The target is the RNase H domain of the Gag-Pol polyprotein from Jembrana disease virus. The site comprises an exposed strand bearing a tryptophan, the loop that follows it, and an adjacent helix that mixes aromatic and charged side chains. The binder is an antibody Fv. All structures and outcomes here are computed predictions, untested by experiment.

Target sequence: IERYPTYYTDGGKKGSKAAAAYWREGKIRREVFPGTNQQAELKAVLMALQDGPAKMNIITDSRYAFEGMREEPETWGREGLWKEIGEELRRKEYVGVSWVPGHKGIGGNTEVDQEVQKALQ

Starting design: VH: QVQLVQSGAEVKKPGASVKVSCKASGYGFSDNPMNWMRQAPGQGLEWMGWIIILIEDPTYADKFQGRVTFTLDTSISTAYMELSRLRSDDTAVYYCARPEVSGGEYDYYWGQGTLVTVSS VL: DVVMTQSPLSLPVTLGQPASISCRSSQSLLRSNGDTYLHWYLQKPGQSPQLLIYLVSNRASGVPDRFSGSGSGTDFTLKISRVEAEDVGVYYCMQESSSPSTFGQGTKLEIK

A model of the two together, with the target as the first chain:
Amino acid sequence: IERYPTYYTDGGKKGSKAAAAYWREGKIRREVFPGTNQQAELKAVLMALQDGPAKMNIITDSRYAFEGMREEPETWGREGLWKEIGEELRRKEYVGVSWVPGHKGIGGNTEVDQEVQKALQ
Amino acid sequence: QVQLVQSGAEVKKPGASVKVSCKASGYGFSDNPMNWMRQAPGQGLEWMGWIIILIEDPTYADKFQGRVTFTLDTSISTAYMELSRLRSDDTAVYYCARPEVSGGEYDYYWGQGTLVTVSS
Amino acid sequence: DVVMTQSPLSLPVTLGQPASISCRSSQSLLRSNGDTYLHWYLQKPGQSPQLLIYLVSNRASGVPDRFSGSGSGTDFTLKISRVEAEDVGVYYCMQESSSPSTFGQGTKLEIK
């Protein structure tokens, strides 16, 4: 089975400060902004979609992001980050999405979690 | 609705290998990892590892590293666990389990279990 | 690996009376995010485990309010305020704070 480029995404919050990041084979992108935990998780997914190729995978520990990405397009038509995610998804040929628990010391999820924590310090 | 159906019981001799199958239905096979656990008679549950199905990326508990292999056949939504160089203390019920992501909190859907008996 | 130690291992209880099960971990289960990944399961004979309590003190959906969990750090407790016949089985604590996830030895609850 073919493995498309895989982006591990994570977001977090400390006080009013939110951080979003993705990790892919040592490459990291992260952003800090005022926002919620859910906004951080979605921003991380959005950044991966913006930077990723037409066929890609996303691994997230966010139940919110995972469930939302599997919903019908009318959900994506909402304002804000979901609208942007929907626009990026329409440009893709394939996006695989899997949920993982975010605390298990698993490869790329551990890497991206560390970057989020560093950004929130 | 979610179902995990495992292969039947097996009797093996020490030194042999066993391969247990776990066929999934009622959900997206690649949505979340497949866990493998075992329970020896009269003992507690023991986590053996998992495989991130979407990317076929296994993680094995240290105790089983080098003896266990997780594989997949995505065309039939089936996960496999193969344990080699069997010993008598590998006698156990082996379970596949997937985390419930929607609606549930840290719960799992479990297969019915596969008894593997290792005896001379 | 984090060792989870349960006490008692056998727990005979009279119907309608309270029961308490202790679980101790070999290291703190508190994660830097403030969560403690300690869960309690009930396994009835011939059945797979079912979740009772997650993250120390939260009851899973459909679990009666006679079940409660408490604790922090390395010491945790499951309480049943009034034991009913349907509560018989083996209770396990399980941690997911550190890989690999590990289970306690189990506590067999029986009606006297």

Numbering is sequential along each chain. Binder residues are marked HC (heavy chain) or LC (light chain), and unmarked residues are the target's. At the outset, HC Asp31 pairs its backbone with Trp99, HC Val101 sits between that tryptophan and the helix, and the light chain meets His103 and Lys104.

The first variant is HC L54W + HC V101Y + LC R31Q. HC Leu54 lies against Asn57 and Gly96 through Ser98, HC Val101 against Arg63, Phe66 and Trp99, and LC Arg31 against His103. Predicted affinity falls sharply. No reliable pose emerges, so crowding by the two new aromatic rings is only a possible explanation.

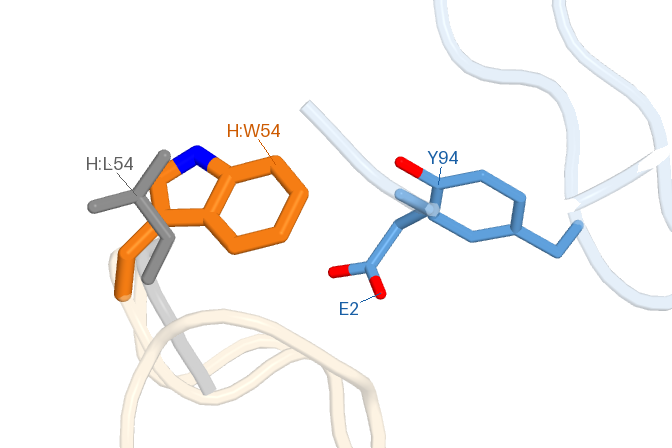
HC L54W near Glu2 and Tyr94, with the old binder laid onto the new pose, the old side chain gray, the new one orange and target residues blue. Each close-up shows one of several predicted models, with close polar atoms joined by dashes; the text goes by what most predictions agree on, which may be fewer bonds.

HC S30T + LC D35E alters a serine whose backbone bonds to Ser98 and an aspartate with no lasting target contact. The model says the interface strengthens slightly, and this becomes the working design. HC Thr30 keeps the bond and LC Glu35 finds no steady partner, leaving the gain unexplained.

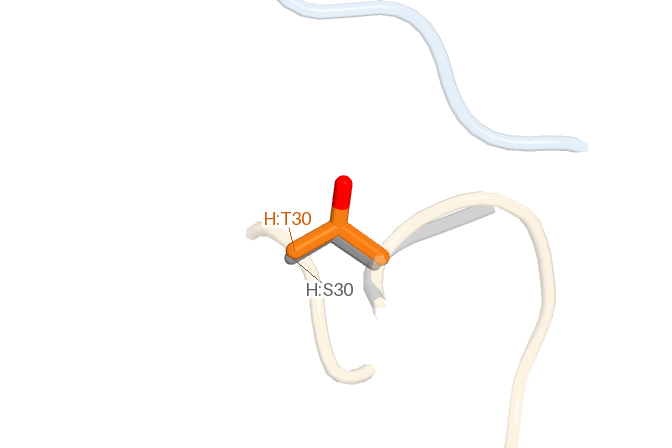
HC S30T, with no target residue close enough to be drawn.

In HC W50Q + LC R31H + LC E96Q, the original tryptophan covers Pro101, Lys104 and Ile106, the arginine grazes His103, and the glutamate forms a salt bridge with Lys104. The takeaway is that predicted binding holds steady, and the substitutions are not kept. The pose shifts: HC Gln50 retains only Ile106, and LC Gln96 hydrogen-bonds to Lys104. New packing by HC Pro99 and HC Glu105 may offset the losses.

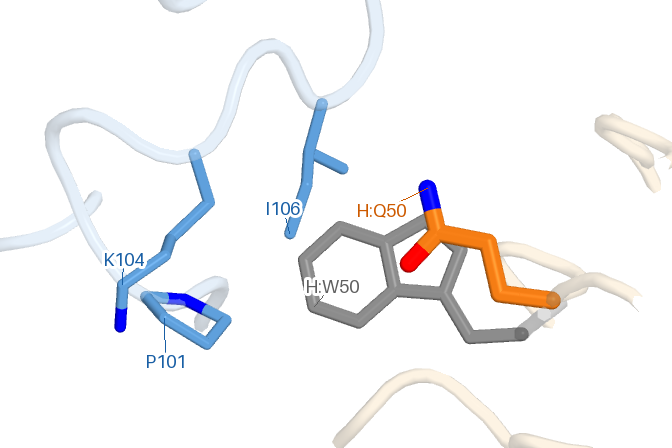
HC W50Q beside Pro101, Lys104 and Ile106.

HC D57E + HC S102R + HC Y106I replaces three residues with only glancing contacts: the aspartate with Tyr8, the serine with Arg63 and Glu67, and the tyrosine with His103. Computed affinity increases greatly, and all three enter the working design. HC Glu57 hydrogen-bonds to Tyr8 and HC Ile106 packs against Arg63 and Trp99, while HC Arg102 merely brushes Glu67. The longer acid's reach and the branched hydrocarbon's fit against tryptophan plausibly outweigh several lost backbone bonds, though neither substitution is tested alone.

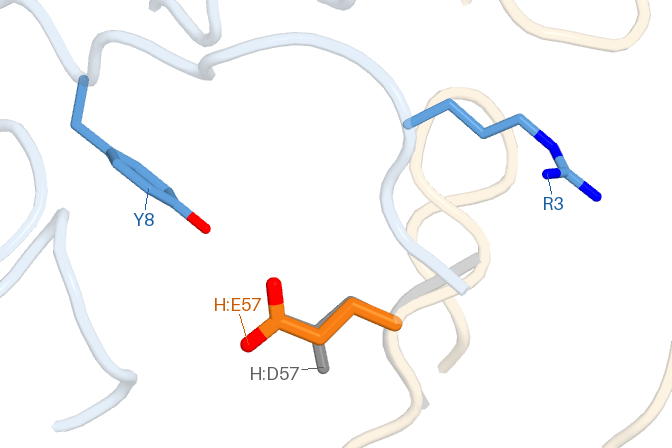
HC D57E beside Arg3 and Tyr8.

Next comes HC T59V + HC V101E + LC S32L. The threonine rests on Ile106, the valine nestles among Arg63, Phe66, Glu67 and Trp99, and the serine bonds to Asp113 while touching Gln117. The modelled interface weakens severely. In a shifted pose, HC Val59 leaves Ile106, HC Glu101 loses Phe66 and Glu67, and LC Leu32 trades the serine's contacts for a backbone bond to Gln121. Placing an acid among aromatic rings and near Glu67 is probably costly, and losing the serine hydroxyl may contribute.

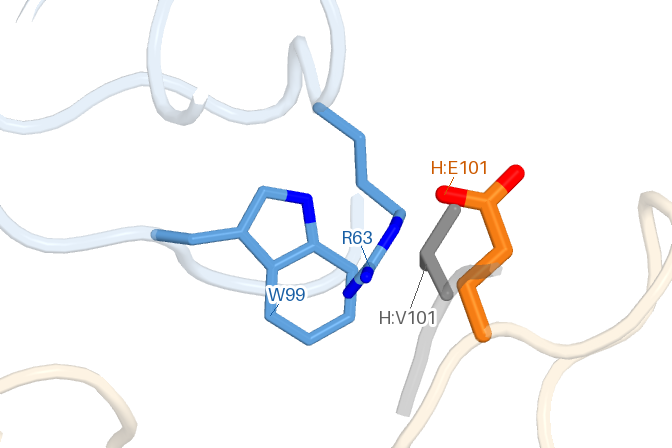
HC V101E near Arg63 and Trp99, with the old binder laid onto the new pose.

HC E56R + LC R31K + LC Y37D changes a glutamate lying on Ile1, an arginine engaging Gly102 and Asp113, and a tyrosine covering Pro101 and Gly102. On balance, binding is expected to stay level, and the working design stands. HC Arg56 still meets Ile1, LC Lys31 moves to Lys104, and LC Asp37 scarcely reaches Gly102. New light-chain hydrogen bonds to Lys104 and Gln117 may compensate.

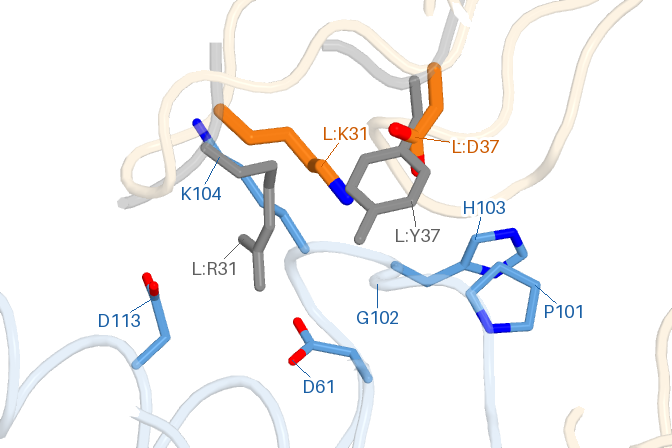
LC R31K + LC Y37D near Asp61, Pro101 through Lys104, and Asp113.

Before HC I52M + HC G103Y + LC S97M, the isoleucine contacts Val100, the glycine backbone bonds to Glu67, and the serine skims Gly102 and His103. The variant's predicted affinity drops steeply. The binder cannot be placed with confidence, so contacts offer no explanation, although any of the longer side chains might disturb the fit.

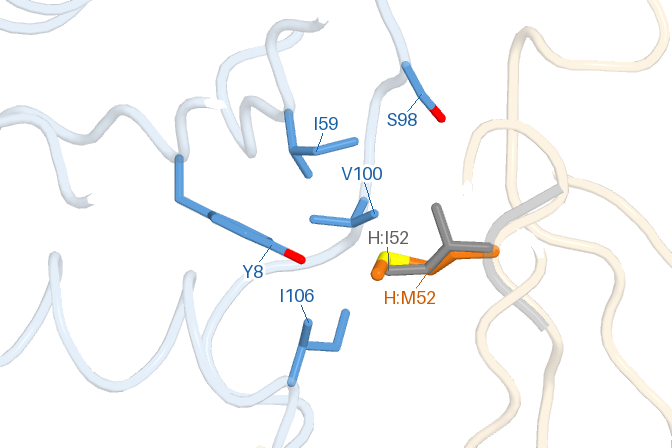
HC I52M among Tyr8, Ile59, Ser98, Val100 and Ile106.

HC N32T + LC Y37D + LC S99L replaces an asparagine bonded to the Trp99 backbone, the tyrosine over Pro101 and Gly102, and a serine against Ile106. According to the model, the interface becomes slightly stronger, and the working design takes all three. HC Thr32 leans on Trp99, LC Asp37 bonds to the Gly102 backbone, and LC Leu99 covers Lys104 and Gly105. LC Arg31 also gains a salt bridge with Asp61. The margin may be small because contacts are mostly exchanged.

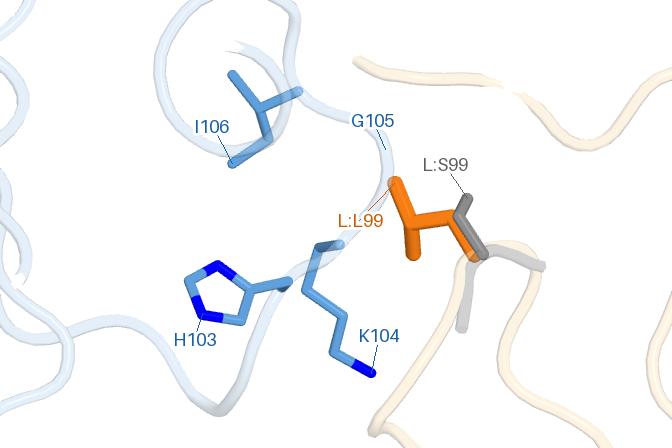
LC S99L beside His103, Lys104, Gly105 and Ile106.

HC T30N + HC V101K + LC S32E involves a threonine loosely adjoining Val97 and Ser98, the valine between helix and Trp99, and the serine at Asp113 and Gln117. The upshot is that predicted binding deteriorates badly. HC Lys101 forms a salt bridge with Glu67 but leaves Arg63, Phe66 and Trp99, while LC Glu32 keeps only Gln117. With variants of either charge faring poorly, HC position 101 seems to need nonpolar packing, though both also alter LC Ser32.

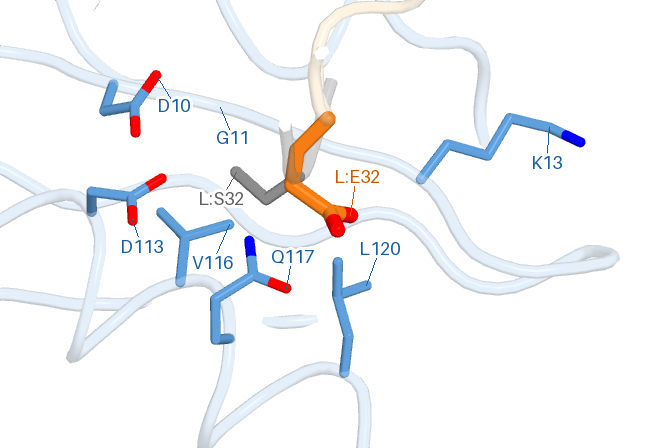
LC S32E near Lys13, Asp113, Val116, Gln117 and Leu120.

In HC E57W + LC S32Y + LC S97H, the outgoing glutamate engages Arg3 and Tyr8, LC Ser32 meets Asp113 and Gln117, and LC Ser97 grazes His103. Computed affinity is maintained, and the variant is set aside. HC Trp57 lies against Arg3, LC Tyr32 against Gln117 and Leu120, and LC His97 against Lys104. This packing, with new backbone bonds to Lys13 and Lys104, apparently replaces the lost polar contacts. LC Ser32 thus looks replaceable, which strengthens the case against charge at HC position 101.

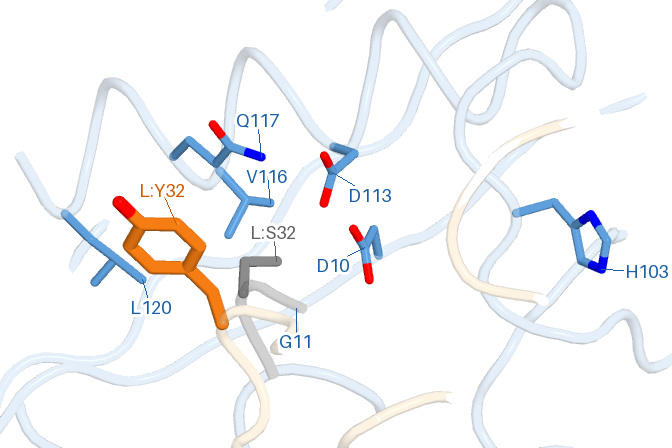
LC S32Y near Asp113, Val116, Gln117 and Leu120.

HC T32N + HC R102S + LC L99S restores three starting residues. The threonine touches Trp99, the arginine hardly reaches Glu67, and the leucine covers Lys104 and Gly105. The model finds the interface about as strong as before, so the working design is unchanged. HC Asn32 makes little contact, but LC Ser99 meets His103 and Ile106 and pairs backbones with Lys104. Since HC Arg102 appears dispensable, the earlier large gain more likely comes from HC D57E, HC Y106I or both.

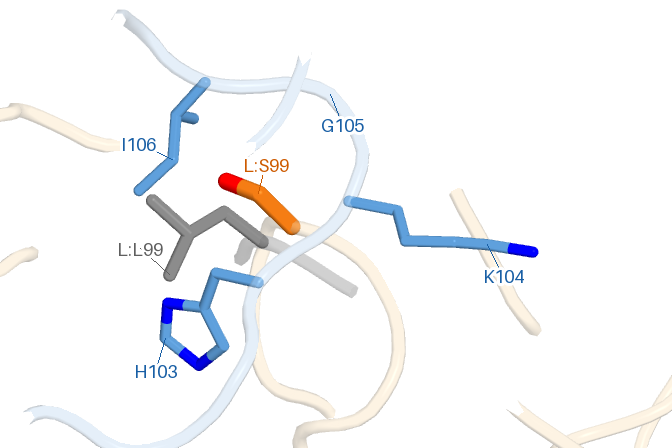
LC L99S beside the loop from His103 to Ile106.

HC V101I + HC G103H + HC Y108V alters the valine beside Phe66 and Trp99, the glycine bonded to Glu67, and a tyrosine at the edge of Pro101. The takeaway is little change in expected binding, and nothing is adopted. HC Ile101 keeps all the valine's partners, HC His103 preserves the backbone bond, and HC Val108 has no stable contact. Isoleucine presumably fits because it shares valine's branched, nonpolar character.

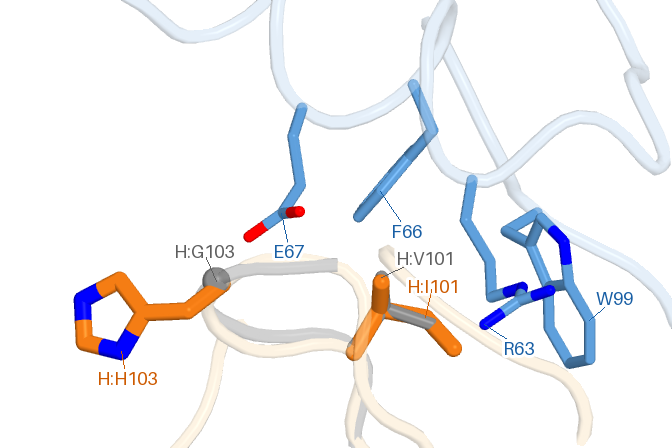
HC V101I + HC G103H beside Arg63, Phe66, Glu67 and Trp99.

With HC D31W + HC E56Y, the departing aspartate touches Phe66, forms a salt bridge with Arg70 and bonds through its backbone to Ser98 and Trp99, while the glutamate rests on Ile1. Predicted affinity stays about the same, and the working design is retained. HC Trp31 keeps the backbone bonds and packs against Phe66 and Arg70, and HC Tyr56 moves to Arg3. Aromatic packing seems able to stand in for the salt bridge.

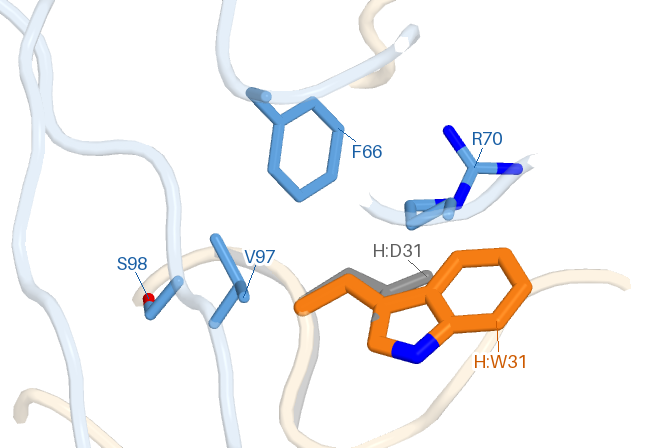
HC D31W beside Phe66, Arg70, Val97 and Ser98.

HC Y27F + HC G103N + LC E96Y changes a tyrosine brushing Phe66 and Arg70, the glycine at Glu67, and a glutamate against Pro101. The model says the interface holds its strength, and the variant is not carried forward. HC Phe27 makes no persistent contact, while HC Asn103 and LC Tyr96 reproduce the old interactions, which probably depend little on side-chain identity.

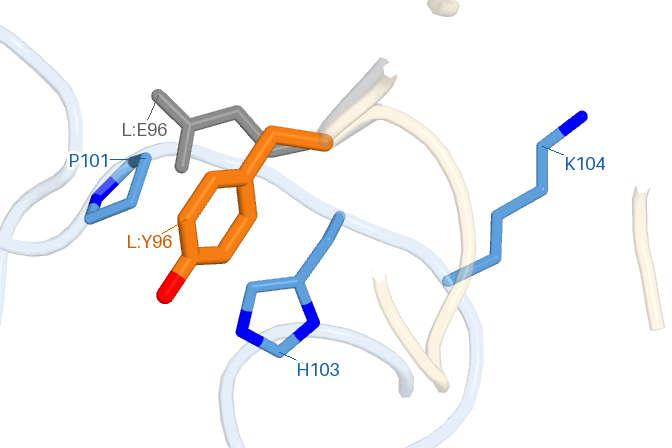
LC E96Y beside Pro101, His103 and Lys104.

In HC L54I + HC I55Y + LC Y54Q, the original leucine spans Asn57 and Gly96 through Ser98. The isoleucine contacts Thr6, Asn57 and Ile59, with a backbone bond to Arg3, and the framework tyrosine grazes Arg63. The result is that predicted binding deteriorates. HC Ile54 keeps its neighbours and adds Ile59, but HC Tyr55 loses Asn57 and Ile59 and lies against Arg3 and Thr6. The ring may suit this surface less well than an aliphatic group, though the other substitutions could contribute.

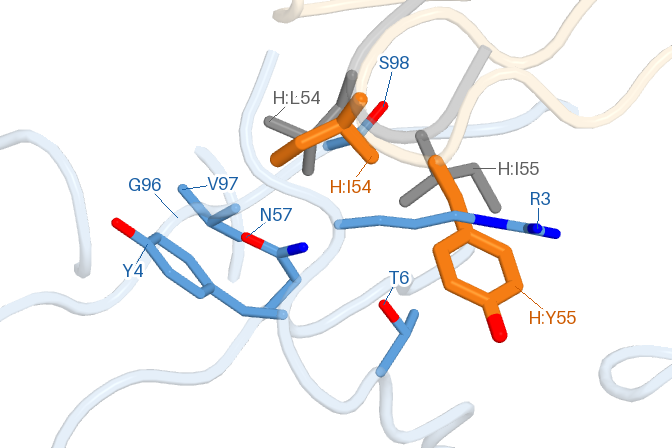
HC L54I + HC I55Y near Arg3, Thr6, Asn57 and Gly96 through Ser98.

The best design overall carries HC S30T + HC N32T + HC D57E + HC S102R + HC Y106I + LC D35E + LC Y37D + LC S99L. It is predicted to bind far better than the start, with a confidently modelled interface.

Final design: VH: QVQLVQSGAEVKKPGASVKVSCKASGYGFTDTPMNWMRQAPGQGLEWMGWIIILIEEPTYADKFQGRVTFTLDTSISTAYMELSRLRSDDTAVYYCARPEVRGGEIDYYWGQGTLVTVSS VL: DVVMTQSPLSLPVTLGQPASISCRSSQSLLRSNGETDLHWYLQKPGQSPQLLIYLVSNRASGVPDRFSGSGSGTDFTLKISRVEAEDVGVYYCMQESSLPSTFGQGTKLEIK

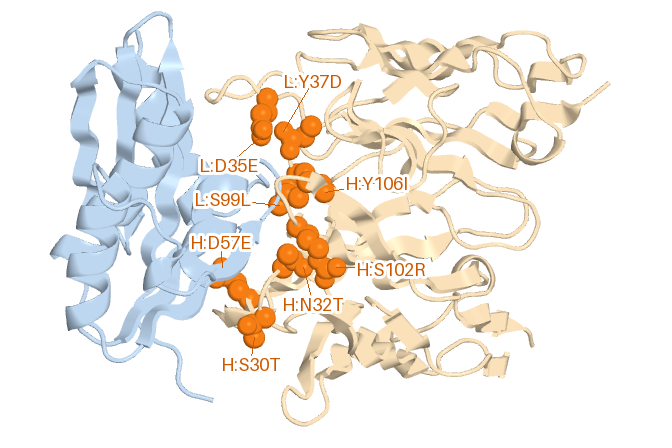
The whole final complex, with the target pale blue, the binder pale orange and side chains that differ from the start as orange spheres.

The predictions favor a binder that surrounds Trp99 and the neighbouring helix with compact nonpolar side chains: valine or isoleucine at HC position 101 and isoleucine at HC position 106. They also favor keeping the aliphatic patch of HC Ile52, HC Leu54 and HC Ile55 across the target's strands. Backbone bonds from HC positions 31 and 103 persist through quite different side chains.

Around this core, the favored design pairs HC Glu57 with Arg3 and Tyr8, LC Glu35 with Arg63, and LC Arg31 with Asp61, while LC Asp37 and LC Leu99 hold the loop. Many peripheral contacts can be exchanged at little predicted cost. The changes to avoid, each seen only alongside other substitutions, are a charge or aromatic ring at HC position 101 and longer or bulkier side chains at HC positions 52, 54 and 55.